The target was a transposase/invertase of the TIGR01784 family, from Bacillaceae.

Target sequence: MLRRKDLLTTTELLEVRKLQNLILGSNSIFKTKRLERRIYEICENAEKRYHEFKGVKNERMDEISRIQDARREGKKEGVKEVVMALRNSGMQLKEISSYTHIDVQELELLLKE

Starting nanobody (VHH), numbered sequentially along the chain: QVQLQESGGGLVQAGGSLRLSCAASERTVRSMQMGWFRQAPGREREFLAQILDSDGSTYYAESVKDRTTISRDNAKNTVYLEMNNLNADDTGIYFCAAWKWNGNGIIITENYWGQGTQVTVSS

Predicted starting complex, target first:
Amino acid sequence: MLRRKDLLTTTELLEVRKLQNLILGSNSIFKTKRLERRIYEICENAEKRYHEFKGVKNERMDEISRIQDARREGKKEGVKEVVMALRNSGMQLKEISSYTHIDVQELELLLKE
Amino acid sequence: QVQLQESGGGLVQAGGSLRLSCAASERTVRSMQMGWFRQAPGREREFLAQILDSDGSTYYAESVKDRTTISRDNAKNTVYLEMNNLNADDTGIYFCAAWKWNGNGIIITENYWGQGTQVTVSS
Repeated sequence: MLRRKDLLTTTELLEVRKLQNLILGSNSIFKTKRLERRIYEICENAEKRYHEFKGVKNERMDEISRIQDARREGKKEGVKEVVMALRNSGMQLKEISSYTHIDVQELELLLKE
Repeated sequence: QVQLQESGGGLVQAGGSLRLSCAASERTVRSMQMGWFRQAPGREREFLAQILDSDGSTYYAESVKDRTTISRDNAKNTVYLEMNNLNADDTGIYFCAAWKWNGNGIIITENYWGQGTQVTVSS
């Protein structure tokens, strides 16, 4: 499991370090709370960035799994439908072939039908 | 209770160097970040340098990074600050600190400070 600090870019981590050191040196509750809020904003943005990336990756893997299930069950029309959706989303036939173990020629034939 | 004691302050000529020591009363500081701050009268403490407990990585304030070194001797529970090419703006009380962050590395959960040692830079 990734820690929040592991989600930060180098620039973001340096900024967080600067903010943490200002908090340590501060004798103002108002300044401390403002600096803490800025740190939380930086971390929140990094978490949103990570979740958006993970969601896109998971969605594509779910579609690949549906192809494998449909092929195993002999549902040729269902395989074609998901293959077309993956192509429309930007995945190349060689990528689909690599994940599903279906030959590119077979995928091309499926899409002609 | 962690107690920190700075030593090595005093009068230093401009262009000279200082070497400060901070001895800790408890070996629990070995699992803490440690660092140095300085303070002019009426001002907040200014961060100078820190050394991390996890891998010994060091970080420095931009204004002093080219002339400052922090180091740690865990066998002695001591952290050191060395600063070269001193000028009048370096005059102030130098504080040693030890602190912990929470599991996310974001929130300070405990911190300890020494009493400070005066450094005065004469021209």

All structures and effects were computed rather than measured, with each effect taken from a comparison of scores for predicted interfaces.

## Design 1: Asn104 to Arg

Substituting Asn104 to Arg in the binder's CDR3 was predicted to be neutral against the starting nanobody, which remained the baseline. Asn104 had rested against target Arg4, and the new arginine put a positive charge near that same residue. Any repulsion carried little apparent cost, perhaps because both side chains are long and flexible.

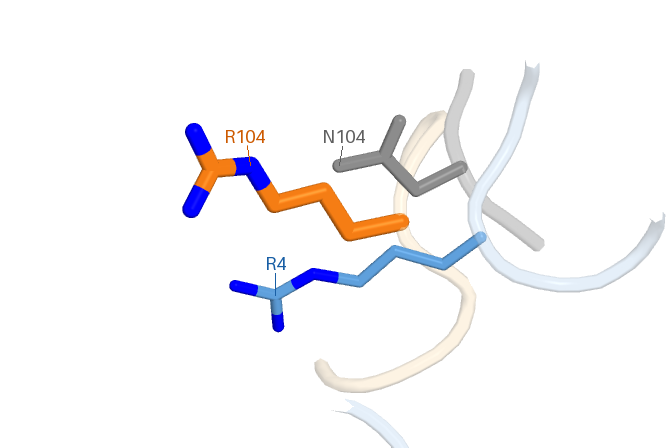
Asn104 to Arg beside target Arg4, with the old side chain in gray, the new one in orange and target residues in blue. Dashes in these pictures mark polar contacts in a single prediction; some don't hold up in repeat predictions, and the text doesn't count them.

## Design 2: Ile106 to Arg

Ile106 to Arg, in CDR3, scored far below the baseline and was discarded. The isoleucine had packed against target Cys43 while its backbone hydrogen-bonded to target Gln20. The arginine variant could not be placed reliably, so its contacts were unknown. A charged group was probably a poor match for the nonpolar contact that isoleucine had made.

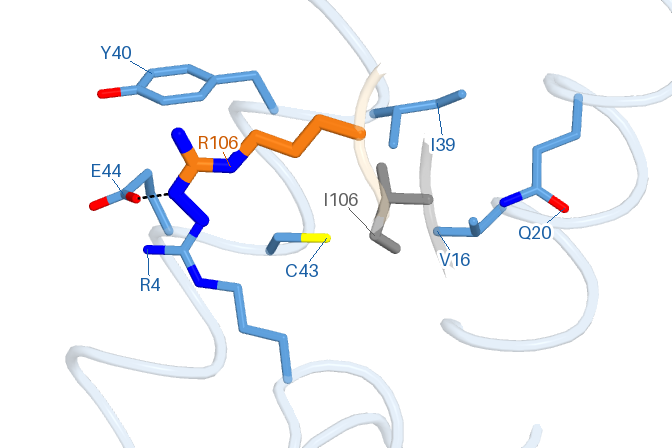
Ile106 to Arg, with target Val16, Gln20, Ile39, Tyr40 and Cys43 among the residues shown.

## Design 3: Asn111 to Phe

The CDR3 substitution Asn111 to Phe was predicted to impair binding severely and was not kept. Asn111 had lain against target Leu24, as had binder Phe37, Trp99, Ile108 and Trp113. With phenylalanine, no dependable binding arrangement emerged. Although an aromatic ring suits leucine chemically, this already crowded spot may have had no room for one.

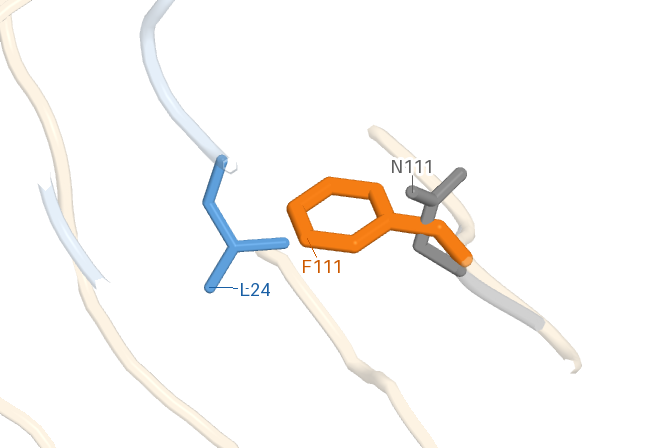
Asn111 to Phe near target Leu24, with the variant superimposed on the baseline's pose.

## Design 4: Asn104 to Asp

With Asn104 to Asp in CDR3, the design scored above the baseline and replaced it. Aspartate kept the packing against target Arg4 and added a salt bridge to it, along with a hydrogen bond between its backbone and that of target Lys5. The backbone of binder Gly105 also gained a hydrogen bond to target Arg17. The benefit plausibly came from this combination of contacts, and could not be assigned to charge alone.

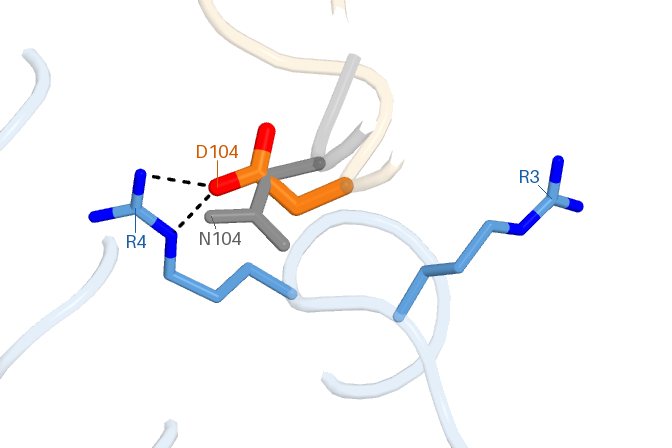
Asn104 to Asp, shown with target Arg3 and Arg4.

## Design 5: Tyr59 to Leu and Asp104 to Phe

Pairing Tyr59 to Leu in CDR2 with Asp104 to Phe in CDR3 was inferior by the score, and neither was retained. Leu59 kept the tyrosine's contact with target Leu14 and also reached Arg17. Phe104 lay along target Leu2, Arg3 and Arg4 and preserved the backbone bond to Lys5, but could form no salt bridge. The added packing, even with a new hydrogen bond from binder Trp101 to target Gln20, did not prevent the decline, whose source was not isolated.

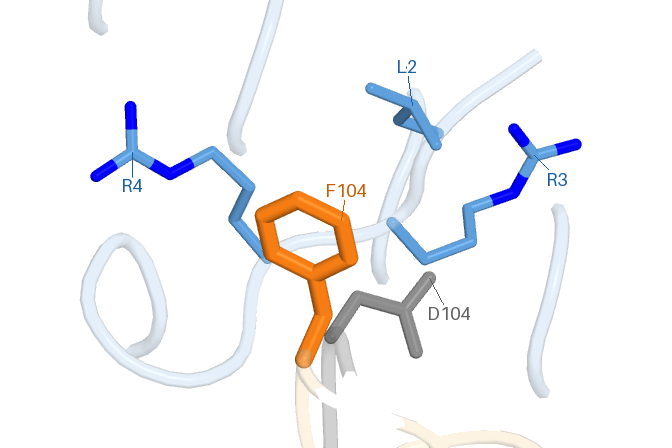
Asp104 to Phe, shown with target Leu2, Arg3 and Arg4.

## Design 6: Gly105 to Tyr

Gly105 to Tyr in CDR3 was predicted to be deleterious, so glycine stayed. Tyrosine packed against target Lys5, and the backbone hydrogen bond at this position moved from target Arg17 to Gln20. Binder Tyr59 and Ile106 picked up target Arg17 and Ile39, respectively. However, binder Asp104 lost its backbone bond to Lys5, and Ile106 lost its hold on both Lys5 and Gln20. The loop may have depended on glycine's small size or backbone freedom.

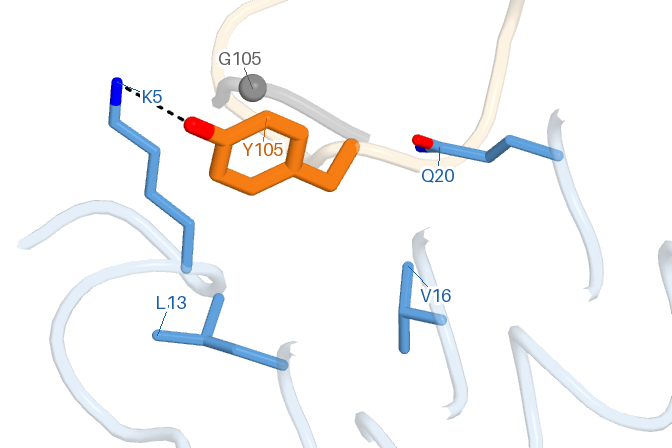
Gly105 to Tyr among target Lys5, Leu13, Val16 and Gln20.

## Design 7: Trp101 to Leu

Trp101 to Leu in CDR3 was predicted to improve binding and joined Asp104 in the baseline. Tryptophan had packed against target Arg17 and Gln20, whereas leucine only grazed Gln20, and binder Gly105 lost its backbone bond to Arg17. These reduced contacts did not explain the gain, though a smaller side chain may have let the loop settle more easily.

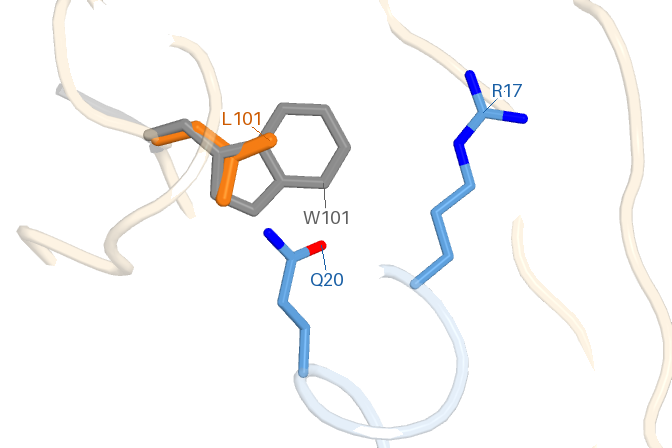
Trp101 to Leu beside target Arg17 and Gln20.

## Design 8: Ile108 to Val

The design carrying Ile108 to Val in CDR3 scored about level with the baseline, which kept isoleucine. Ile108 had contacted target Gln20, Ile23 and Leu24, while valine, shorter by one carbon, reached only Leu24. This suggested that a branched nonpolar side chain against Leu24 was enough here.

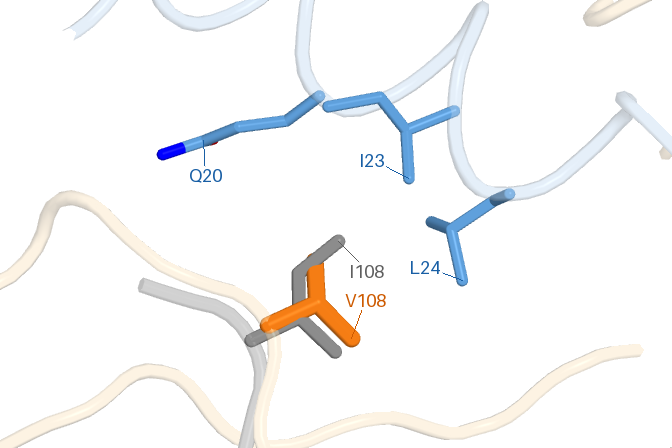
Ile108 to Val, shown with target Gln20, Ile23 and Leu24.

## Design 9: Asn102 to Thr

Asn102 to Thr in CDR3 was predicted to be neutral and was not adopted. Neither polar side chain touched the target consistently. The backbone of binder Gly105 gained a hydrogen bond to target Gln20, with no evident benefit.

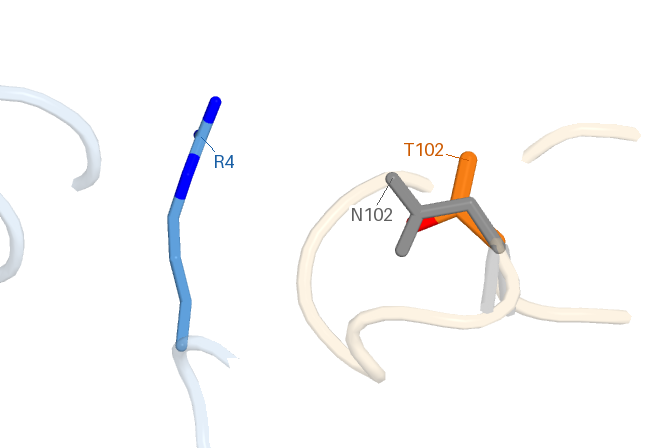
Asn102 to Thr, with target Arg4 in view.

## Design 10: Ile106 to Met and Ile107 to Phe

Together, the CDR3 substitutions Ile106 to Met and Ile107 to Phe were superior by the score, and both entered the baseline. Met106 retained the contacts with target Lys5 and Cys43 and the backbone bond to Gln20, while extending to Leu8 and Val16. Phe107 kept the contact with target Tyr40 and added Glu36 and Ile39.

Elsewhere in the binder, Leu101 now packed against target Gln20 and the Gly105 backbone bonded to it, while Asp104 lost its backbone bond to target Lys5. A flexible methionine and a broad ring probably covered this largely nonpolar surface more fully, although their separate contributions were unknown.

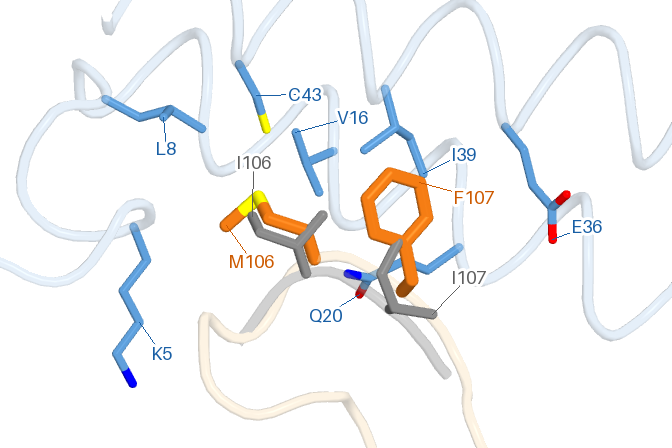
Ile106 to Met and Ile107 to Phe among target Lys5, Leu8, Val16, Gln20, Glu36, Ile39 and Cys43.

## Design 11: Thr28 to Asn and Asp104 to Asn

Thr28 to Asn in CDR1, combined with Asp104 to Asn in CDR3, left the score essentially unchanged, and the baseline stood. Binder position 28 made no lasting target contact in either form. Asn104 gave up the salt bridge and only brushed target Arg4, suggesting that the charge pair was dispensable in this version of the loop.

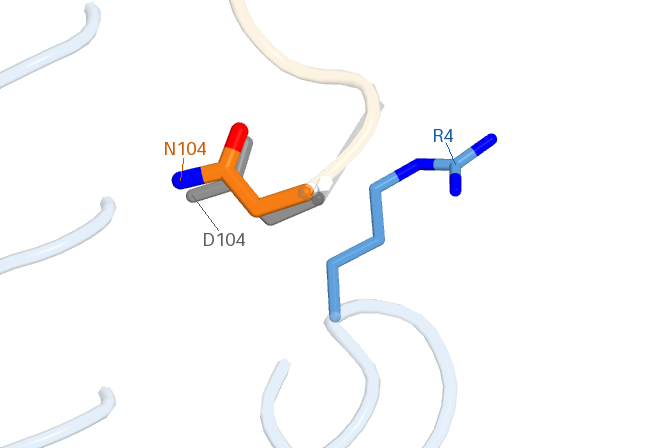
Asp104 to Asn beside target Arg4.

## Design 12: Val29 to Leu

Val29 to Leu in CDR1 scored on a par with the baseline and was set aside. Neither residue engaged the target steadily, so the extra nonpolar bulk had no partner there. Framework Glu44 of the binder gained packing against target Asn27, without a discernible effect.

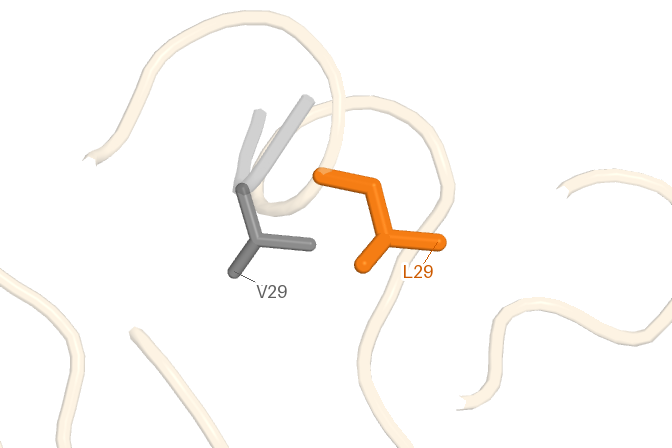
Val29 to Leu, with no target residue near enough to be shown.

## Design 13: Ser31 to Arg

Another CDR1 substitution, Ser31 to Arg, was predicted to leave binding about the same and was not carried forward. Serine had made no persistent contact with the target, and arginine found none despite its length and charge.

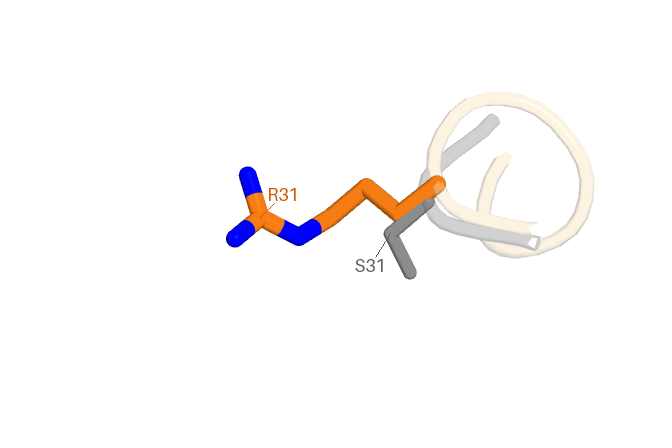
Ser31 to Arg, with no target residue within drawing range.

## Design 14: Tyr59 to Phe

Tyr59 to Phe in CDR2 was comparable to the baseline by the score, and tyrosine was retained. In this baseline Tyr59 rested against target Arg17. Phenylalanine contacted both Arg17 and target Leu14, and binder Met106 gained a contact with target Ile39. The tyrosine hydroxyl therefore seemed to contribute little.

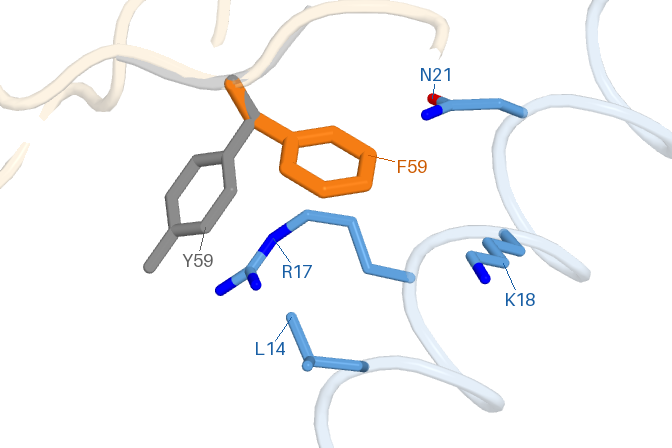
Tyr59 to Phe, shown with target Leu14, Arg17, Lys18 and Asn21.

## Design 15: Gln33 to Val and Asp104 to Asn

The combination of Gln33 to Val in CDR1 and Asp104 to Asn in CDR3 was predicted to be neutral, leaving the baseline in place. Binder position 33 had no stable target contact before or after. Asn104 traded the packing and salt bridge with target Arg4 for glancing contact with Leu2 and Lys5, again suggesting that the negative charge was optional by this stage.

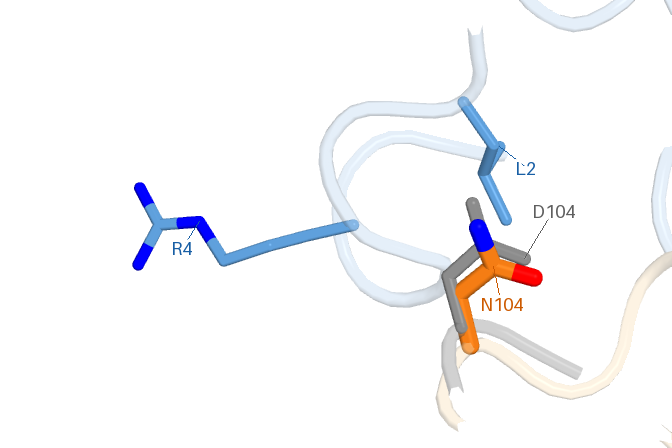
Asp104 to Asn, shown with target Leu2 and Arg4.

## Design 16: Gln50 to Lys and Leu101 to Pro

With Gln50 to Lys in CDR2 and Leu101 to Pro in CDR3, the design scored far below the baseline and was dropped. Gln50 had packed against target Arg17 and hydrogen-bonded to Asn21, but lysine merely skimmed these residues and Gln20. Pro101 lost the leucine's contact with target Gln20. Binder Glu44 also lost its packing and hydrogen bond with target Ser26 and its bond to the Asn27 backbone.

Lysine may have been repelled by Arg17, or proline may have distorted CDR3. The paired design could not distinguish these possibilities.

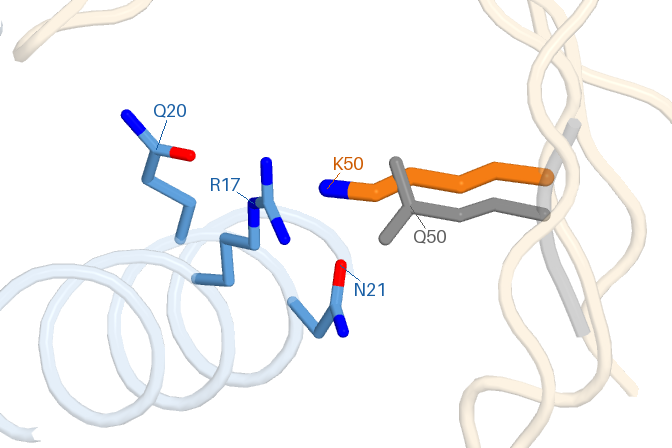
Gln50 to Lys beside target Arg17, Gln20 and Asn21.

## Design 17: Asp104 to Gln and Gly105 to Ala

Asp104 to Gln with Gly105 to Ala, both in CDR3, was predicted to impair binding, and the pair was not kept. Gln104 lost the salt bridge to target Arg4 and only lightly touched Met1 and Arg3. Ala105 lacked glycine's backbone bond to target Gln20 and made marginal contact with Ile39. Binder Gln50 and Met106 also lost their packing against target Arg17 and Leu8, respectively. Since designs with Asn104 had tolerated losing the salt bridge, replacing glycine was the likelier cause, though it was not isolated here.

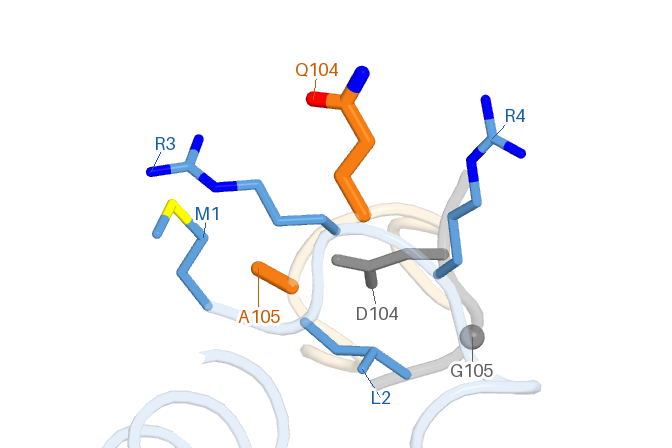
Asp104 to Gln and Gly105 to Ala, shown with target Met1, Leu2, Arg3 and Arg4.

## Design 18: Tyr59 to Trp and Asp104 to Ser

Tyr59 to Trp in CDR2 together with Asp104 to Ser in CDR3 scored about the same as the baseline, and neither was adopted. The larger ring kept target Arg17 and added Leu14, while serine lost the salt bridge and was left faintly touching target Arg4 and Lys5. Both substitutions may have been neutral, or a gain may have offset a loss.

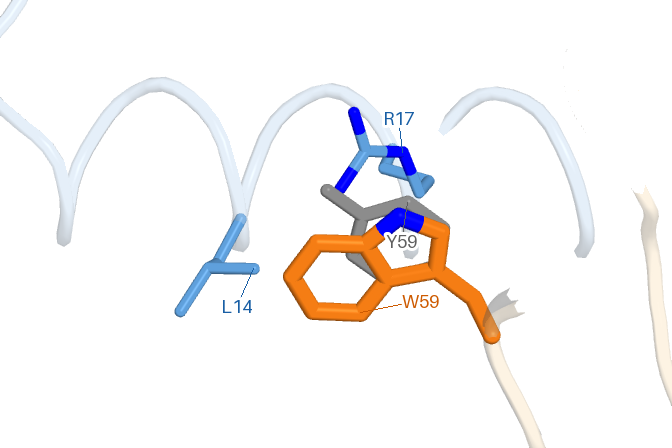
Tyr59 to Trp beside target Leu14 and Arg17.

## The final design and the target's preferences

The best design overall was design 10, carrying Trp101 to Leu, Asn104 to Asp, Ile106 to Met and Ile107 to Phe. It scored far above the starting nanobody, and its interface was predicted with moderate confidence.

Final sequence: QVQLQESGGGLVQAGGSLRLSCAASERTVRSMQMGWFRQAPGREREFLAQILDSDGSTYYAESVKDRTTISRDNAKNTVYLEMNNLNADDTGIYFCAAWKLNGDGMFITENYWGQGTQVTVSS

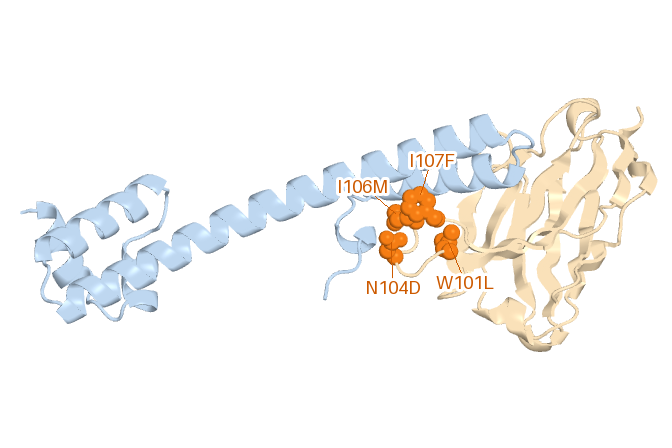
The whole final complex, with the target in pale blue, the binder in pale orange and the side chains that differ from the start as orange spheres.

The predictions favored a hydrophobic CDR3 stretch against the target helices. Binder Met106 reached target Lys5, Leu8, Val16 and Cys43, and binder Phe107 covered target Glu36, Ile39 and Tyr40. A second cluster formed around target Leu24 from binder Phe37, Trp99, Ile108, Asn111 and Trp113, with valine also acceptable at 108. At binder position 101, leucine was preferred to tryptophan.

Polar contacts completed the modelled interface. The backbones of binder Gly105 and Met106 bonded to target Gln20, and binder Gln50 bonded to target Asn21. Framework Glu44 and Arg45, never varied, engaged target Gly25, Ser26, Asn27 and Lys31. Aspartate at binder position 104 was favored opposite target Arg4 when introduced, although later paired designs tolerated asparagine or serine. Position 59 accommodated each aromatic residue tried, and the CDR1 substitutions offered no evident gain.

The predictions argued against arginine at binder position 106, phenylalanine at 111 and replacing Gly105. They also disfavored Lys50 with Pro101, and Leu59 with Phe104, each tested only as a pair. Overall, they favored fuller nonpolar packing at positions 106 and 107 in a loop that kept its glycine and its backbone bonds to target Gln20.